Nanobody mutations against pyridoxamine 5'-phosphate oxidase

The target was pyridoxamine 5'-phosphate oxidase from Alphaproteobacteria: MNDGAGDARTARQCSEGKPALDWAAPVSADRPDGDRFPWAAELDGLHAKVWERLARGVHDARAAARHPVLATISAAGPEARTVGLRRADRAAGEVEVHTDLGSDKVAELRADPRAALHVWDRKVQLQVRLRMKVEVLSGREVEERWRGIPQEGRLNYGGEPPPGTPIGHWRDHEATVARERFGVLLGRVEEIDAVVLGERPHRRALFRRADGWAGRWLAP

The starting nanobody, numbered sequentially along its chain, was: QVQLVESGGGLVQAGDSLRLSCAASGRTSDIRRVAWFRQAPGKEREFVAAIRWIGGKTYYADSVRGRFTISKDNAKNTVNLRMNSLKSEDTAIYYCAASLPYSSGSIDEPELFNYWGQGTQVTVSS

Predicted starting complex, target first:
Amino acid sequence: MNDGAGDARTARQCSEGKPALDWAAPVSADRPDGDRFPWAAELDGLHAKVWERLARGVHDARAAARHPVLATISAAGPEARTVGLRRADRAAGEVEVHTDLGSDKVAELRADPRAALHVWDRKVQLQVRLRMKVEVLSGREVEERWRGIPQEGRLNYGGEPPPGTPIGHWRDHEATVARERFGVLLGRVEEIDAVVLGERPHRRALFRRADGWAGRWLAP
Amino acid sequence: QVQLVESGGGLVQAGDSLRLSCAASGRTSDIRRVAWFRQAPGKEREFVAAIRWIGGKTYYADSVRGRFTISKDNAKNTVNLRMNSLKSEDTAIYYCAASLPYSSGSIDEPELFNYWGQGTQVTVSS
């Protein structure tokens, strides 16, 4: 039902010489450009777009990928929360999130490193799910990232009592800076599940580290 | 399974240089970090230096920064510790250690490391 006028019938598109219908012109002067999502015409383009949007989240605080949802596993089952994306490295297949080492997500990841990262990017109508394993980094390994955080941002690391601690009133805590509370969640991506939703037919692909990110289409 | 074998220890004079080697064998694709720790008699084991297996980033204890250099020989799956300007305080058993994938913790804490060598003695005389 969300078949937009004018451009994707048509994803079979915009080129002359199709043998099936000789009389049907692919485009006219007042039609929009053909494929609304030409970057998703091929698997390679869709894969590159995923990393482009993740990278934009690193550099632009307003981008959808800046605040993804991180899913983890606890003894009680699935857990999820919004986190800040701080690095996306396509060549390594890695992402980074900064965190307070006293948080529940850190304890969860130390017990079970399996995780997912989810982004809904309205601007390009792209849902991204990363399946990954997470290393929790601390101490000397994160010193350079710590030095790069503006002083105001450091208030996110070291609150008293630690995140998740029961308190009597919502005011019963203090933002304090404790360098030893700063950690980095290094996510090694194993799979990328990408869905393009802005136009019918929807497009879904799965990319895996194990096959060199070659990818394959899936039914949406 | 990863096995680590240290070599290169010995007796030297203060001011001398010495090179330790840590040869890794077995499933070396599982290694993420290699570190050197040392333990002097009556003291706790302390961090000396570490290197990430992929990418080669290095880390040093303050007491050895500028004097010791950790490096990796990819062809031989060997991590080396070159120790210059040795002092009597550097006298210790030196242990090589390796961490597994997705281990969590600080690179300067022994608990991060799952595989350990048997150690090699370094003695620095005055």

Every structure and every effect on binding described here was predicted by computer, and none was measured.

1. We began with Arg33Tyr+Ser103Tyr, which put aromatic rings into the binder's CDR1 and CDR3 loops. The starting design, our first parent, had no reliable placement on the target, so the old residues had no contacts to describe. The new design ranked worse. Its placement was also uncertain, leaving no structural explanation, and the parent stayed.

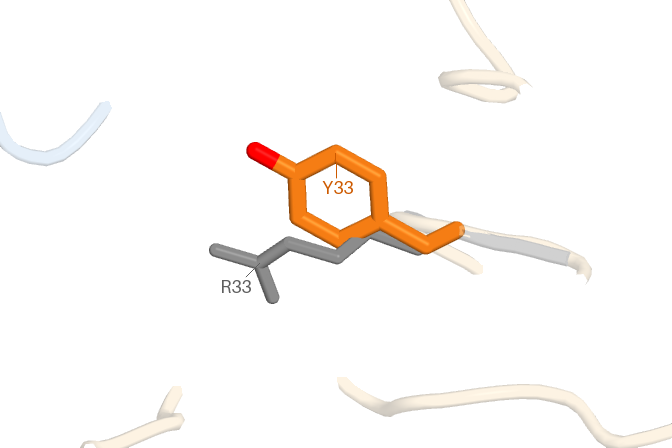
Arg33Tyr, with the old binder laid onto the new pose, has the old side chain in gray and the new in orange, while target residues, blue in close-ups, are too distant to be drawn. Each close-up shows one of several predicted models, with close polar atoms joined by dashes; some don't hold up in repeat predictions, and the text doesn't count them.

2. Next came Lys57His+Asp108Glu, which largely removed a positive charge in CDR2 and lengthened an acidic side chain in CDR3. Neither old residue had a known partner. This design ranked about level with the parent. It too lacked a dependable pose, and the mutations were not kept.

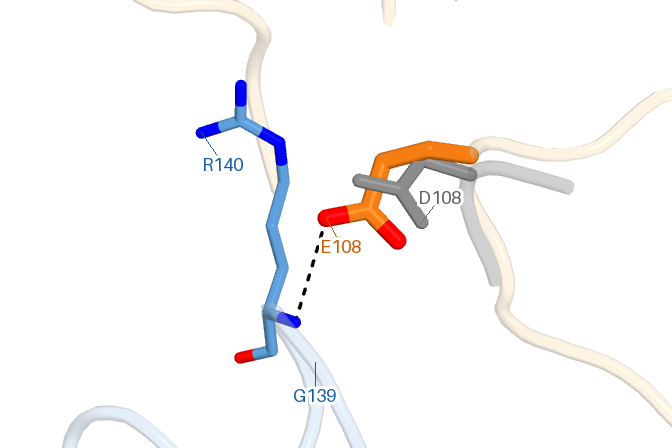
Asp108Glu is shown with target residues Gly139 and Arg140.

3. Arg52Ile+Ile107Val traded a CDR2 charge for a hydrophobic branch and shortened a CDR3 side chain, again with no established contacts to go on. It came out behind in the prediction. No trustworthy pose emerged to say why, and both mutations were dropped.

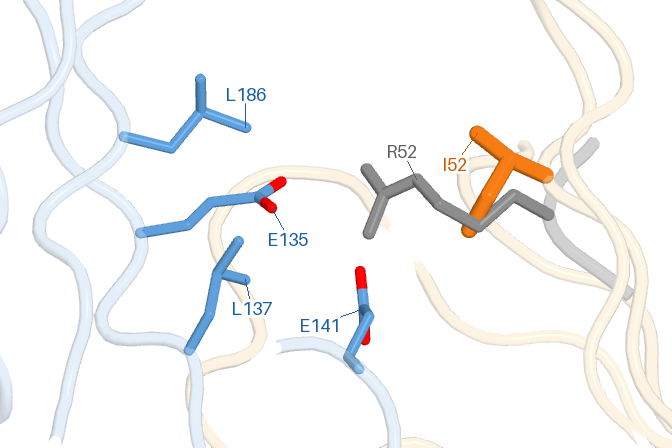
Arg52Ile is shown with target residues Glu135, Leu137, Glu141 and Leu186.

4. Tyr102Arg+Ser103Asp set opposite charges side by side in CDR3, replacing neutral residues whose partners were unknown. The result ranked lower than the parent, which remained in place. The complex was still too uncertain to interpret.

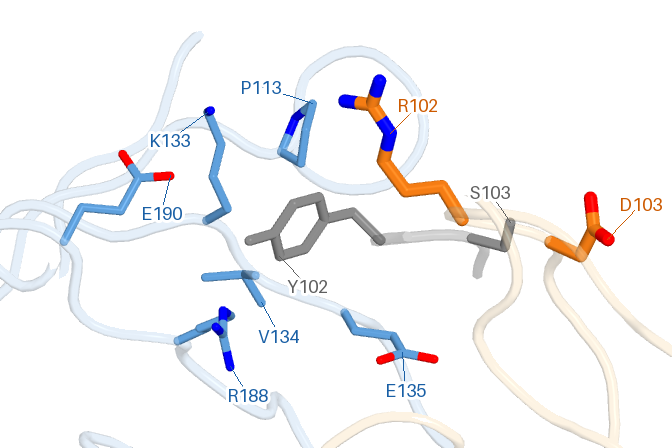
Tyr102Arg+Ser103Asp appears with target residues Pro113, Lys133, Val134, Glu135, Arg188 and Glu190.

5. With Arg33Asn+Ser104Gly, CDR1 lost a positive charge and CDR3 gained flexibility, at positions with no assignable contacts. The prediction ranked this pair worse, and it was set aside. Once more, there was no credible pose to supply a reason.

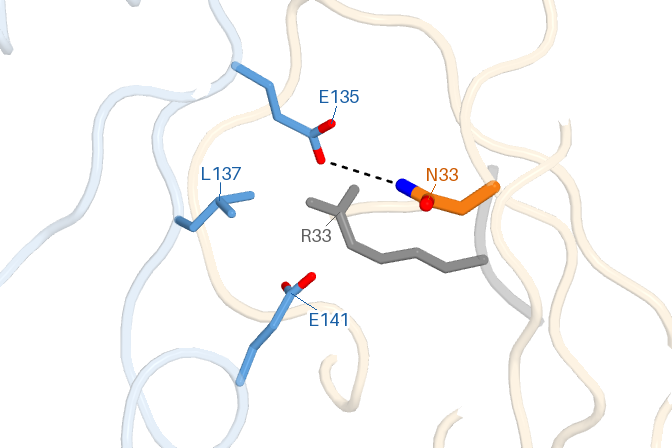
Arg33Asn appears with target residues Glu135, Leu137 and Glu141.

6. Lys57Ser+Tyr102Phe removed a long, charged side chain from CDR2 and a hydroxyl from CDR3, neither with a defined partner. The design ranked better and became the parent. Now there was a pose to read: binder Phe102 lay against the target's loop residue Pro113 and strand residues Lys133, Val134 and Glu135, while binder Ser57 made no lasting contact. A ring plausibly suited the proline and the nonpolar parts of that strand, but either mutation could have produced the gain.

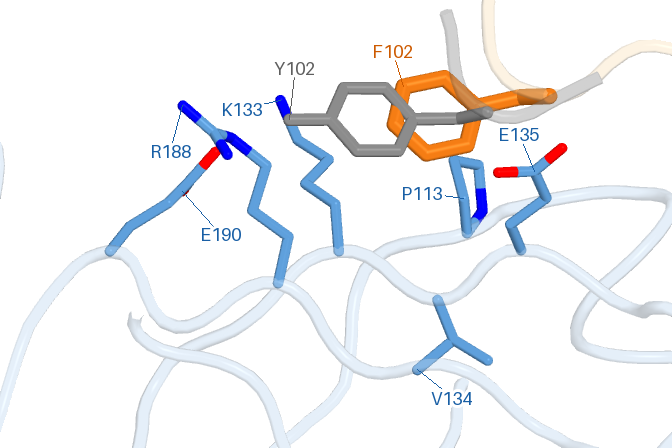
Tyr102Phe is drawn with target residues Pro113, Lys133, Val134, Glu135, Arg188 and Glu190.

7. Arg32Tyr replaced a CDR1 arginine that had no consistent contact with the target. This design ranked far higher and was carried forward. The new tyrosine rested against target Glu135, which also gained a hydrogen bond from the backbone of binder Phe102 and lost its salt bridge to binder Arg52. The ring probably supplied packing that the arginine had not, and may have helped seat CDR3 along the strand, outweighing the lost charge pair.

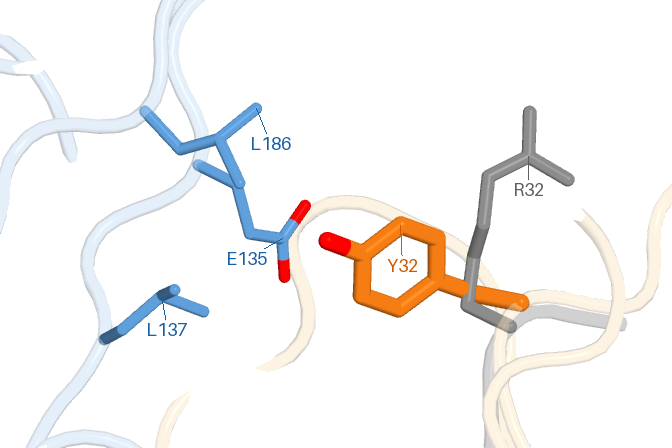
Arg32Tyr is drawn with target residues Glu135, Leu137 and Leu186.

8. Ile107Leu+Asp108Gln changed two CDR3 residues facing a target helix. Ile107 had packed against the target's Arg140 and Glu141, and Asp108 had formed a salt bridge with that arginine. The design came out far behind in the prediction and was discarded. It could no longer be placed reliably. Neutralizing the acid was a likely cause, although leucine's different branching might also have spoiled the fit.

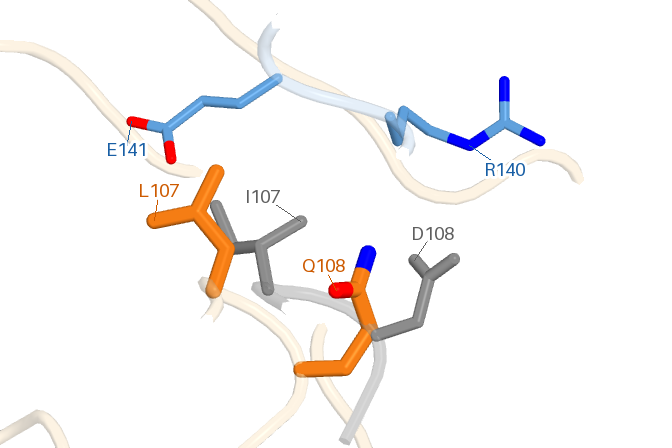
Ile107Leu+Asp108Gln is shown with target residues Arg140 and Glu141.

9. Arg33Asn was then tried alone. In the parent, this CDR1 arginine formed salt bridges with target Glu135 and Glu141 and also leaned on the latter. The design ranked far worse, so the arginine stayed. No dependable pose remained, and here the loss belonged to a single mutation. A short, neutral asparagine presumably lacked the reach and charge to link the strand's glutamate with the helix's.

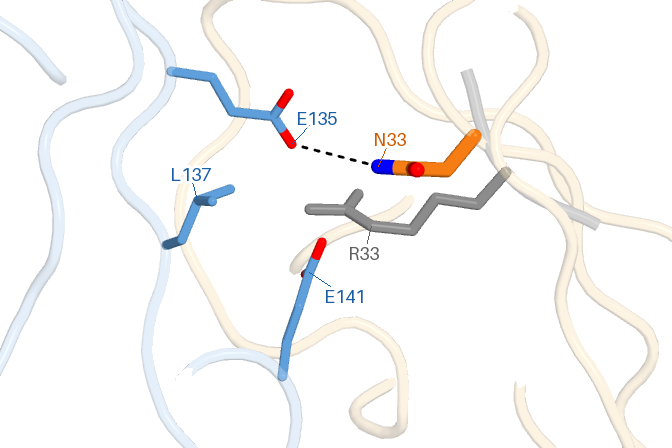
Arg33Asn is shown with the target's Glu135, Leu137 and Glu141.

10. Tyr59Trp+Phe102Tyr enlarged a CDR2 ring and restored the CDR3 hydroxyl. Tyr59 had touched target Glu141, while Phe102 had covered target Pro113 and Lys133 through Glu135, with its backbone hydrogen bond to Glu135. The pair came out ahead in the prediction, giving a new parent. Binder Trp59 reached target Arg140 as well as Glu141, and binder Tyr102 kept the phenylalanine's contacts. The broader indole against the helix was therefore a plausible explanation, though neither mutation was tested alone.

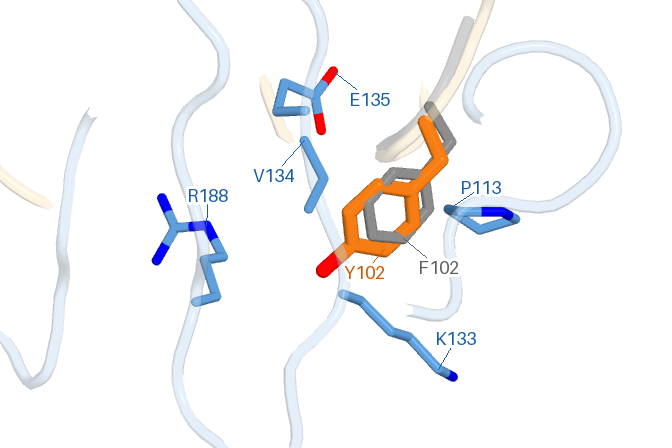
Phe102Tyr appears with target residues Pro113, Lys133, Val134, Glu135 and Arg188.

11. Tyr32Leu+Gly105Thr replaced the CDR1 ring lying against target Glu135 and a CDR3 glycine that only grazed target Ser138. It ranked far lower and was not retained. Its pose was too uncertain to assign contacts. Leucine may have been a poor substitute for a flat ring, or threonine may have crowded or stiffened the loop.

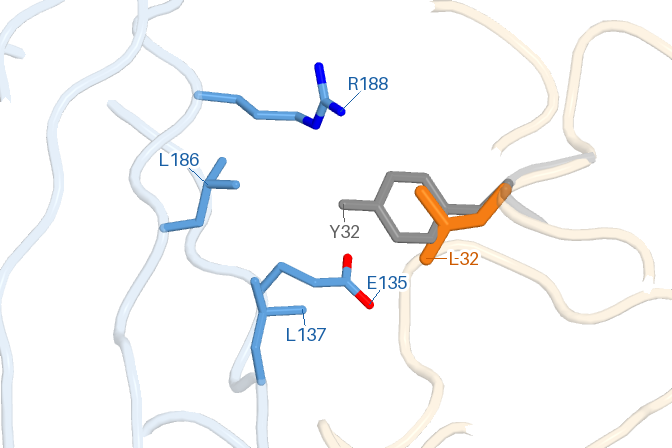
Tyr32Leu, with the variant laid onto the parent's pose, appears with target residues Glu135, Leu137, Leu186 and Arg188.

12. Tyr102Gln+Ser103Leu altered CDR3 where it met the target strand. Tyr102 had lain across target Pro113, Lys133, Val134 and Glu135, hydrogen bonding to the last through its backbone, while Ser103 had just brushed that glutamate. The design fell far behind in the prediction, and the parent stood. No convincing placement survived. Glutamine could in principle make the same backbone bond, so lost ring packing was a reasonable suspect, as was leucine's added bulk.

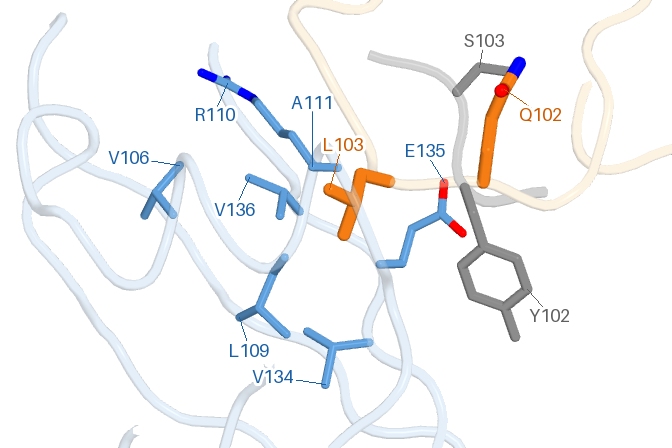
Tyr102Gln+Ser103Leu, overlaid on the parent's pose, is drawn with target residues Val106, Leu109, Arg110, Ala111, Val134, Glu135 and Val136.

13. Ser106Asn+Asp108Lys enlarged a CDR3 serine that lightly touched target Ser138, Gly139 and Arg140, and reversed the charge of the aspartate paired with that arginine. Against the parent it ranked far worse, and neither mutation was kept. The binder had no reliable pose. Lysine would be expected to repel the arginine, though a cost from the asparagine could not be excluded.

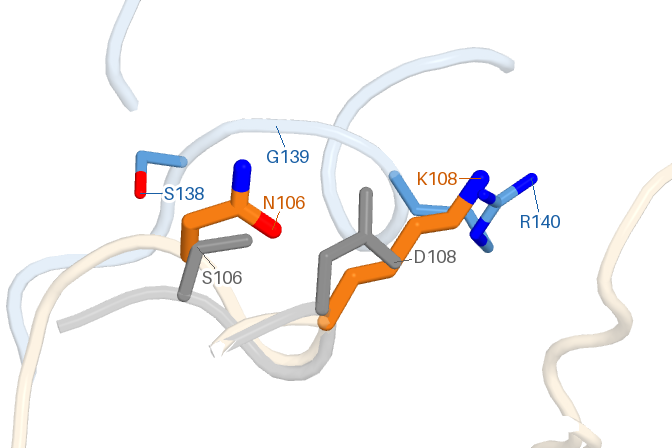
Ser106Asn+Asp108Lys, laid onto the parent's pose, is shown with target residues Ser138, Gly139 and Arg140.

14. Trp59Asn+Asp108Ile exchanged the CDR2 indole covering target Arg140 and Glu141 for a small amide, and the CDR3 acid paired with Arg140 for a hydrophobic side chain. This design ranked far lower, leaving the parent unchanged. Its contacts could not be established. Removing both packing and charge pairing probably undermined the predicted hold on the helix, but the two effects were not separated.

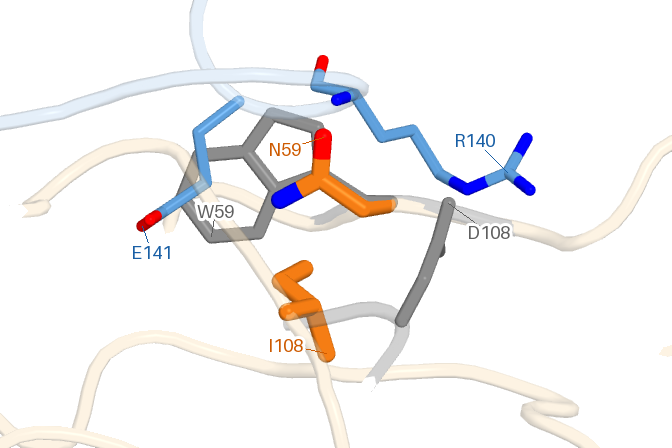
Trp59Asn+Asp108Ile, overlaid on the parent's pose, appears with target residues Arg140 and Glu141.

The best overall was design 10, which ranked far better than the start and had a confidently predicted interface. It carried Arg32Tyr+Lys57Ser+Tyr59Trp, position 102 having returned to tyrosine.

Its sequence was: QVQLVESGGGLVQAGDSLRLSCAASGRTSDIYRVAWFRQAPGKEREFVAAIRWIGGSTWYADSVRGRFTISKDNAKNTVNLRMNSLKSEDTAIYYCAASLPYSSGSIDEPELFNYWGQGTQVTVSS

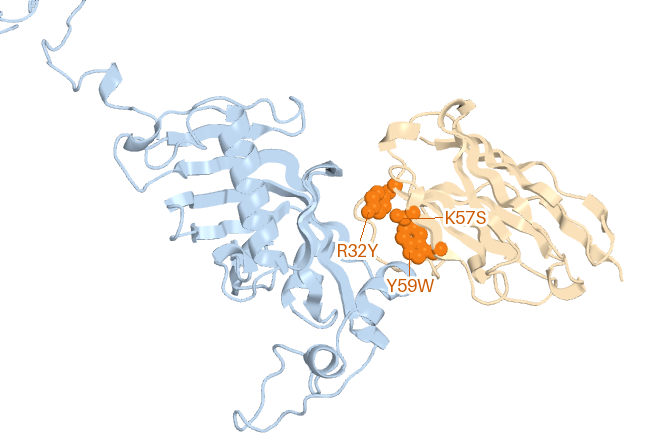
The whole final complex shows the target in pale blue and the binder in pale orange, with side chains that differ from the start as orange spheres.

So what did this target want? The predictions favored a binder that spanned the strand around Glu135 and the helix bearing Arg140 and Glu141, combining complementary charges with aromatic packing. The clearest evidence, from single mutations, supported tyrosine at binder position 32 against target Glu135, and arginine at 33 bridging both glutamates. Binder position 102 accommodated either phenylalanine or tyrosine over target Pro113 and the strand.

At the helix, the favored binder placed a broad aromatic residue, Trp59, and a hydrophobic one, Ile107, against target Arg140 and Glu141. Its acidic Asp108 paired with the arginine, and its Arg52 with the glutamate. The binder's framework also surrounded target Arg140, with packing from Phe47, a backbone hydrogen bond from Tyr60, a salt bridge from Asp62 and a possibly unfavorable like charge from Arg65, though none of these was mutated.

The predictions argued against replacing binder Arg33 with a short, neutral residue. Less directly, since those mutations came in pairs, they also argued against removing the rings at 32, 59 or 102, and against making position 108 neutral or positive.